Target, the integron-associated effector binding protein domain-containing protein from Listeriaceae: MKNKDIFLISETRTNNFTDPDVAVKIGGLWGQAQKYQQEGANFYGIYADYESDYKGDYTVSVASSFCPFKEAKTISIPAQKYHAFPVEKDVFATWQEIWKTELDRSYLFDYEEYSADGSIQIYIGLNT

Starting binder: SLSKKQQRKLFKRRLKRIKRLFKKAGKELKKALKKVKKGSAIARMIEQHIEALPEMRRLQMYALVDEYSGVLDVDDLEAMAEAFLQ

Structure prediction before any mutation:
Amino acid sequence: MKNKDIFLISETRTNNFTDPDVAVKIGGLWGQAQKYQQEGANFYGIYADYESDYKGDYTVSVASSFCPFKEAKTISIPAQKYHAFPVEKDVFATWQEIWKTELDRSYLFDYEEYSADGSIQIYIGLNT
Amino acid sequence: SLSKKQQRKLFKRRLKRIKRLFKKAGKELKKALKKVKKGSAIARMIEQHIEALPEMRRLQMYALVDEYSGVLDVDDLEAMAEAFLQ
Repeated sequence: MKNKDIFLISETRTNNFTDPDVAVKIGGLWGQAQKYQQEGANFYGIYADYESDYKGDYTVSVASSFCPFKEAKTISIPAQKYHAFPVEKDVFATWQEIWKTELDRSYLFDYEEYSADGSIQIYIGLNT
Repeated sequence: SLSKKQQRKLFKRRLKRIKRLFKKAGKELKKALKKVKKGSAIARMIEQHIEALPEMRRLQMYALVDEYSGVLDVDDLEAMAEAFLQ
């Protein structure tokens, strides 16, 4: 699988269980991304820099397939093995299913892809 | 160190703060949603986060129940959390 470059809009650090600001922080990222909507762009929710497993602190980033502003930082999606989870109803419910699934997760880089065609996929990085 | 009565008051204050912050996040996301093209990828991203807020709030509140379960009665803590989730 080849590396894919996408463009960072903004990021923050949080925790799903212990940071009461989690919703405000992540909501702020999505709210910032709305300034850079472009027809045909895909948008990405990126989860990296995990303290531990899914219960630990992590960095969440929002990114676009199109360059949103001058000198936007690029992110190269790592060329690791990924398990793809198509999202059929609800992204958060899919994450909760992932947390219950026996996967050899790398905890290096996971991402949600919101495609212009209407599909949503979650890609979970795996150990080699 | 805090008494059990003081711990109970602090626990309820922290639940109230979680509820307030999640309500605030919802308001800001709905405002952002009005500024994006209906049916776009970014609209779906925002909509998905809005839809996630109730369950994310539940995770936060039950993590708080677990934190206080060594000091206060678990059934009482859960009853208080469930009341705030309404």

All structures and outcomes described here are computed predictions, not experimental measurements.

## Trial 1

According to the prediction, A41K, H49Y and M56W made the binder worse at holding the target. Y49 lost histidine's hydrogen bond to target W30, and K41 left target Y114 for A116. The bulky W56 reached target N16 and A23, but the salt bridge from binder R17 to target D21 broke, so the added bulk may have shifted the fit. The starting design was kept.

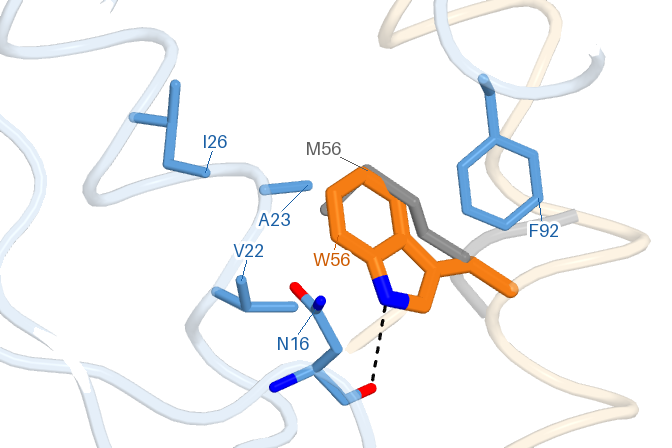
M56W near target N16, V22, A23 and F92, with the old side chain gray, the new one orange and target residues blue. Here and below, any dashes link polar atoms that lie close in one sampled model; the text follows the consensus of the predictions, so the two can differ.

## Trial 2

Following K24M, K35M and L59K, the target was predicted to be bound less well than by the starting design. M24 found no stable contact, and M35 preserved lysine's interactions. K59 still lay against target F17, F92 and W99, aromatic surroundings that probably suited a charge less than they did leucine.

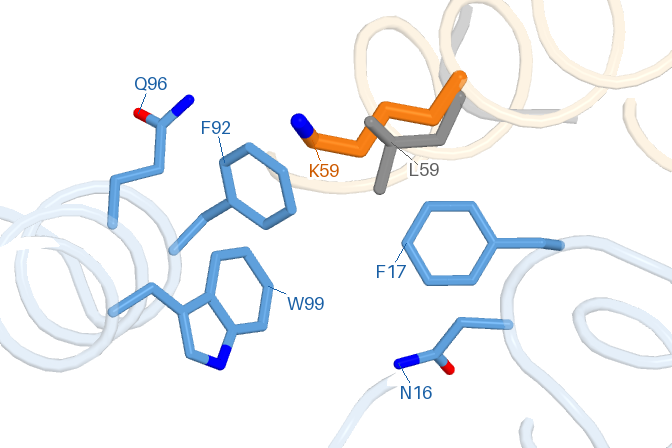
L59K beside target F17, F92 and W99.

## Trial 3

Compared with the starting design, A32F and I42L produced tighter predicted binding. Where alanine had only grazed the target's helix, F32 rested on G31, whose lack of a side chain leaves room for a ring. L42 kept its contacts with target A33, Q34 and F43 and added Q37. Either mutation could have helped, and both were carried forward in the best design so far.

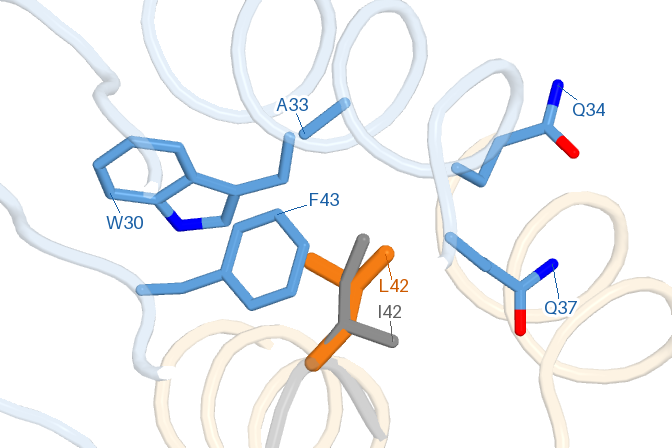
I42L among target A33, Q34, Q37 and F43.

## Trial 4

A25F, L29Y and H49V seemed to diminish predicted affinity sharply. F25 met the same target residues as alanine, A23 and V24, suggesting bulk forced into a close fit. Y29 added target I26, while the shorter V49 lost both I26 and a hydrogen bond to the target's A23 backbone.

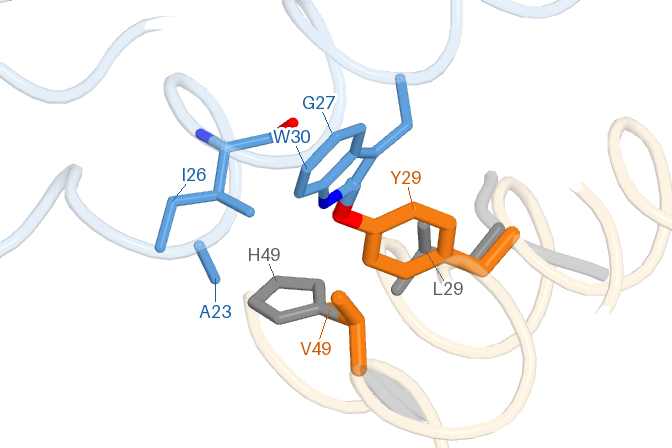
L29Y and H49V near target A23, I26, G27 and W30.

## Trial 5

According to the prediction, A25W and Q60Y made the binder far worse at holding the target. W25 left target A23 and V24 for I26, again hinting at crowding. Y60 hydrogen-bonded to target N16 but gave up glutamine's bonds to the backbone of the N15, N16 and D19 loop.

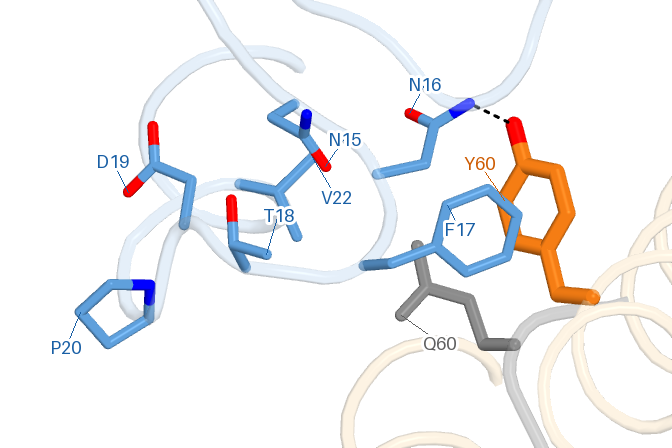
Q60Y beside the target loop containing N15, N16, F17 and D19.

## Trial 6

Following E28D and L59F, the target was expected to be bound more weakly than by the best design so far. Position 28 only brushed target V24 in either form. F59 added target F92, but binder M56 lost target V22, so the ring may have disturbed its neighbours.

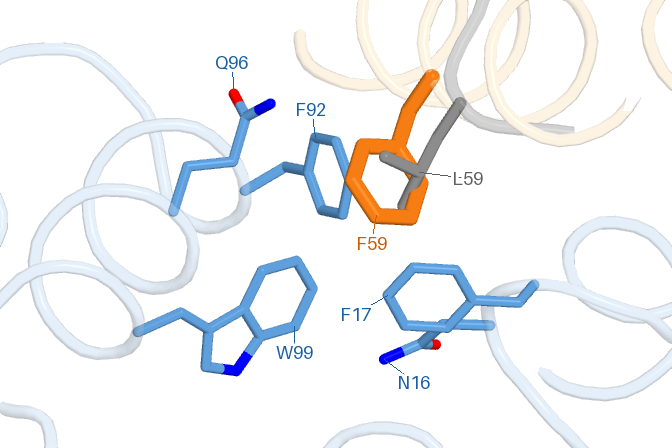
L59F among target N16, F17, F92 and W99.

## Trial 7

Compared with the best design so far, A25T, F32Y and E55I produced looser predicted binding. Y32 stayed on target G31, and I55 on target F92. T25 traded nonpolar contact with target V24 for a hydrogen bond to its backbone, while binder K24 also lost V24. Even threonine may have been too large at position 25.

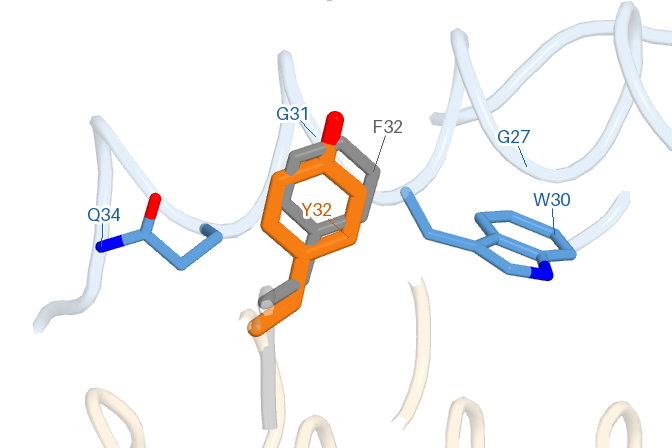
F32Y near target G27, W30, G31 and Q34.

## Trial 8

K37Q and A63E seemed to leave predicted affinity intact, and were not adopted. Binder position 37 lost its salt bridge to target E39 but kept its backbone hydrogen bond to target Q37, which does not require a particular side chain. E63 touched target F17, as alanine had.

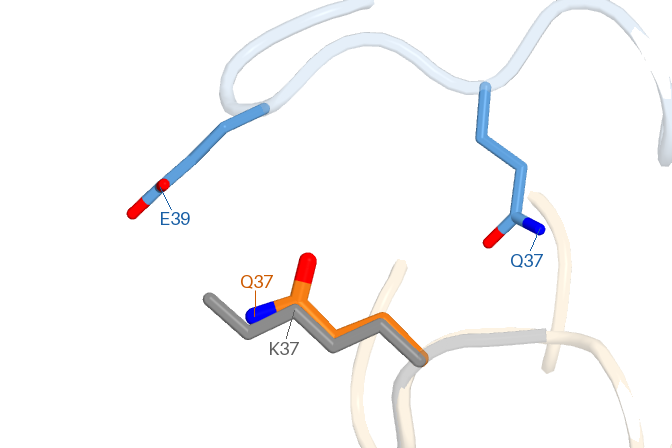
Binder K37Q beside target Q37 and E39.

## Trial 9

According to the prediction, R44I and A63K made the binder no better or worse at holding the target. I44 exchanged arginine's hydrogen bond to the target's S115 backbone for nonpolar contact with I120, perhaps an even trade. K63 reached target T18 as well as F17. Neither mutation was kept.

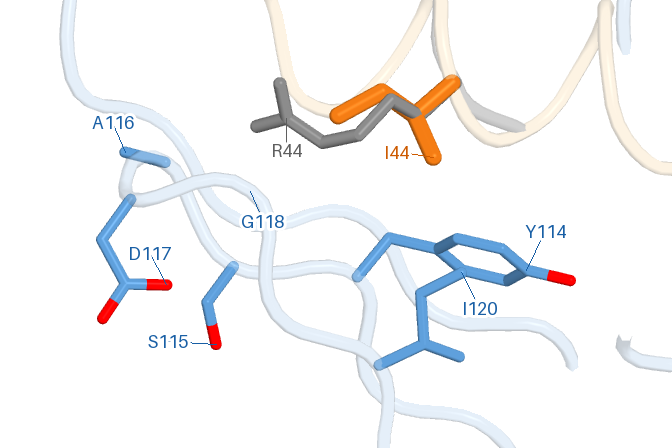
R44I near target S115, G118 and I120.

## Trial 10

Following L21I, L29A and Q48E, the target was predicted to be bound about as well as by the best design so far, which was retained. I21 lost target D21, and A29 lost target G27. E48 put a negative charge near target D90 but kept the hydrogen bond to the V91 backbone. New contacts from binder R44 and H49 may have offset these apparent costs.

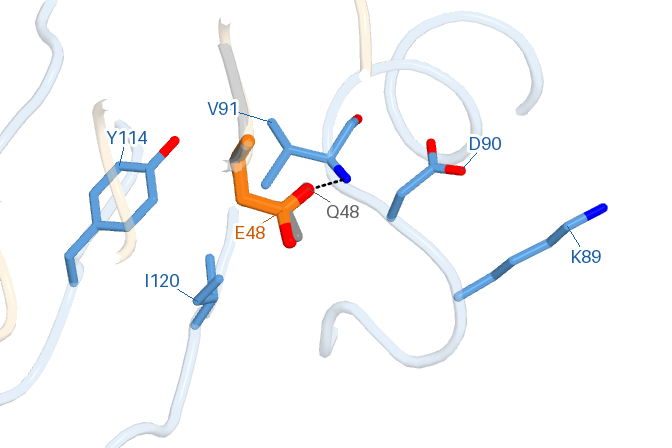
Q48E among target D90, V91, Y114 and I120.

## Trial 11

Compared with the best design so far, L21S, L59I and Q60N produced tighter predicted binding. S21 replaced greasy contacts with hydrogen bonds to target D21 and the P20 backbone, a plausible match for a polar loop. I59 left target N16 but added F92 and Q96 to F17 and W99. The shorter N60 still hydrogen-bonded to the backbone of target N16 and D19. Their contributions could not be separated, and all three were carried forward.

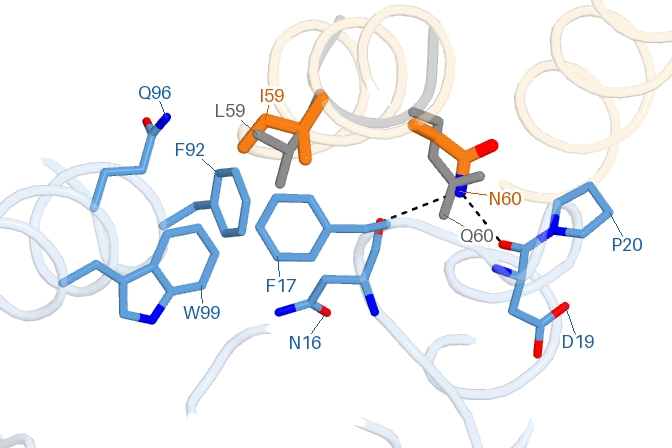
Q60N and L59I near target N16, F17, D19, F92, Q96 and W99.

## Trial 12

Q7N, E28M and H49M seemed to leave predicted affinity unchanged, and were set aside. Position 7 had no lasting target contact, while M28 spread over target V24, G27 and G28. M49 lost histidine's backbone hydrogen bonds but touched target A23, I26 and W30, so nonpolar contact may have compensated.

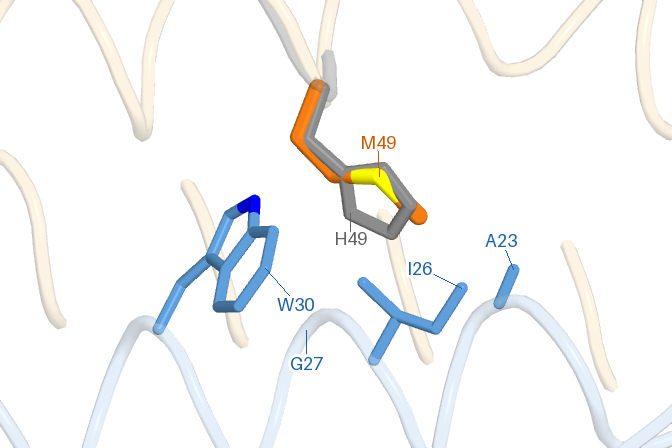
H49M among target A23, I26, G27 and W30.

## Trial 13

According to the prediction, M45Q, H49M and N60Q left the binder's hold on the target about the same. Q45 lost target Y44 and V62 but stayed against W30 and Y114, and M49 again lay along the target's helix. Q60 made the same loop hydrogen bonds as asparagine, suggesting either amide could serve. The best design so far stood.

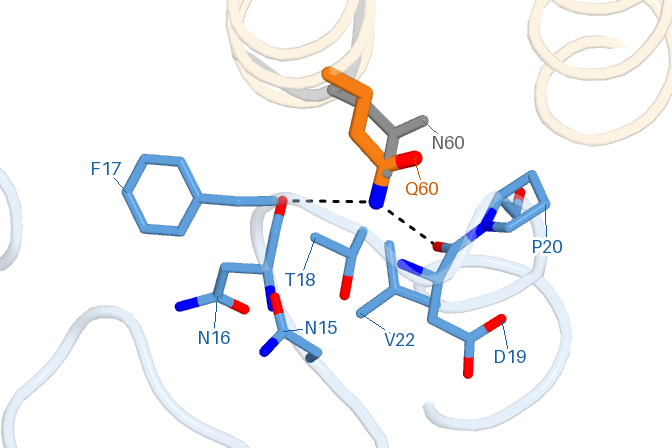
N60Q beside target N16, F17 and D19.

## Trial 14

Following A41M, R44K and M45N, the target was expected to be bound about as well as before, and none was adopted. M41 reached target F43, and K44 hydrogen-bonded to the target's G118 backbone. N45 lost target Y44 and V62 but gained a hydrogen bond to Y114, possibly making up for its shorter reach.

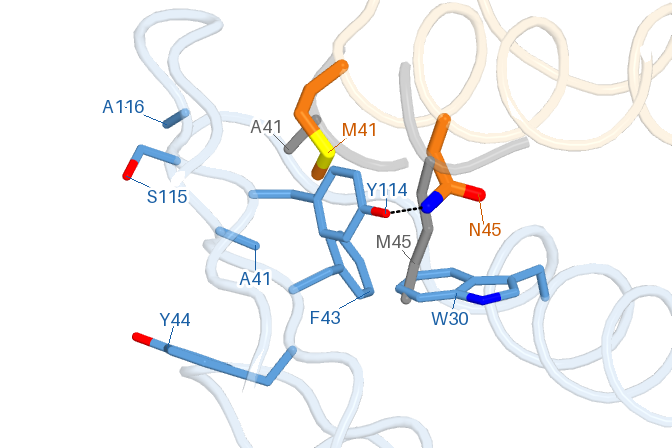
M45N and A41M near target W30, F43, Y44 and Y114.

## Trial 15

Compared with the best design so far, S21D, K24H and I46L produced much looser predicted binding. The binder's new aspartate lost serine's hydrogen bonds to target P20 and D21, plausibly repelled by the latter's negative charge. H24 lost target V24, and closer contact between L46 and target W30 did not rescue the design.

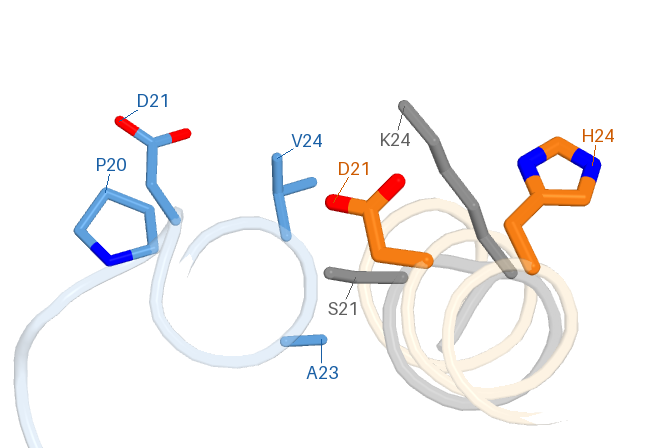
S21D and K24H near target P20, D21 and V24.

## Trial 16

S21F and M45Y seemed to diminish predicted affinity severely. The complex could not be modelled reliably, so no new contacts could explain the result. Phenylalanine could not supply serine's side-chain hydrogen bonding, and tyrosine may have overfilled methionine's place among target W30, Y44, V62 and Y114.

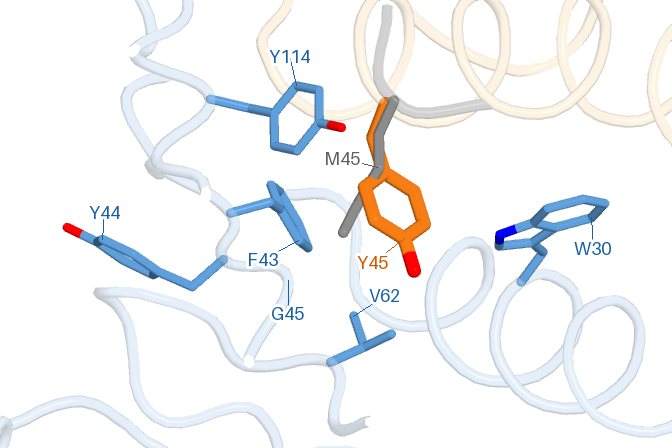
M45Y with target W30, Y44, V62 and Y114.

## Trial 17

According to the prediction, R17Y and F32Y made the binder no better or worse at holding the target, and were not kept. Y17 replaced the salt bridge to target D21 with a hydrogen bond, and Y32 touched target Q34 as well as G31. This apparent tolerance of F32Y suggested that A25T or E55I lay behind the decline in trial 7.

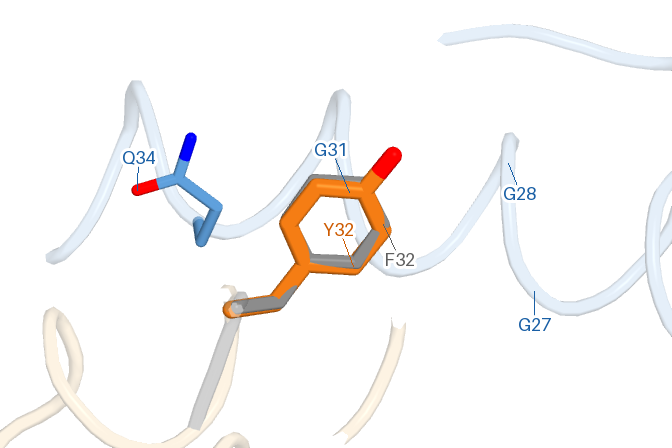
F32Y beside target G31 and Q34.

## Trial 18

Following A25L and A63L, the target was predicted to be bound far less well than by the best design so far. L25 still met target A23 and V24, and L63 target F17, but binder R17, I18 and S21 lost interactions with target P20 and D21. Since position 63 had accepted large residues before, L25 wedging the first helix away was the likelier cause.

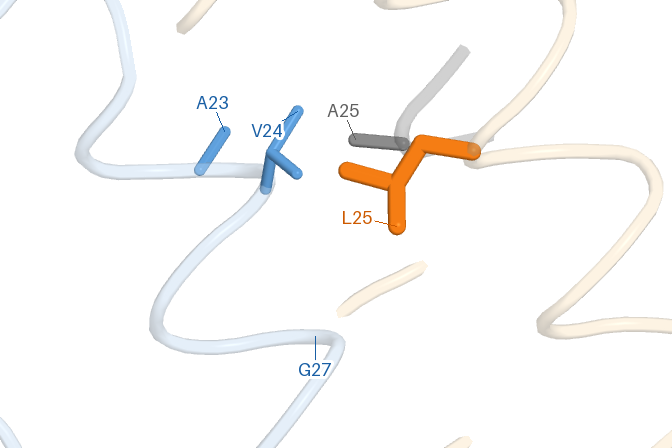
A25L near target A23, V24 and G27.

## What the predictions favor

The best design overall came from trial 11 and carried L21S, A32F, I42L, L59I and Q60N: SLSKKQQRKLFKRRLKRIKRSFKKAGKELKKFLKKVKKGSALARMIEQHIEALPEMRRINMYALVDEYSGVLDVDDLEAMAEAFLQ

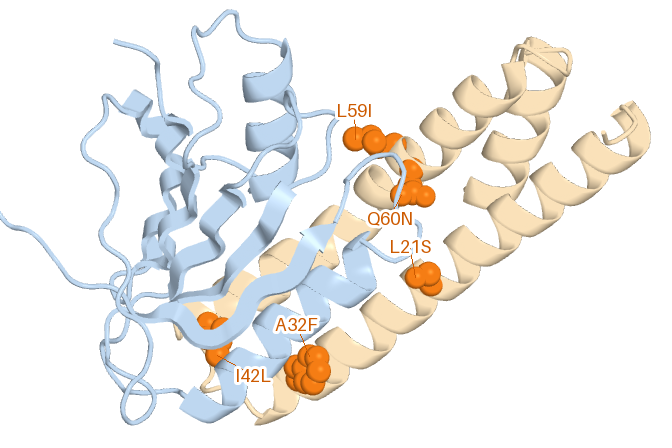
The whole final complex, with the target pale blue, the binder pale orange and side chains that differ from the start as orange spheres.

Along the binder's first helix, the predictions favored alanine at 25, against target A23 and V24; every design with a larger residue there fared worse, though each carried other mutations. They also favored an aromatic ring at 32 over target G31, and serine at 21 with a hydrogen-bonding residue at 17 facing target D21.

On the binder's second helix, they favored leucine at 42 near target F43, a nonaromatic side chain at 45 against target W30 and Y114, and histidine or methionine at 49 beside target I26. Isoleucine or leucine suited 59, by target F17 and W99, and an amide suited 60, bonding to the target's N16 and D19 backbone. Binder Q48 held the target's V91 backbone, while A52 and M56 covered target F92. Positions 37, 44 and 63 appeared more permissive.

Besides bulk at 25, the predictions argued against aspartate or phenylalanine at 21, tyrosine at 45 or 60, tyrosine or valine at 49, tryptophan at 56, and lysine or phenylalanine at 59, although none was tested alone.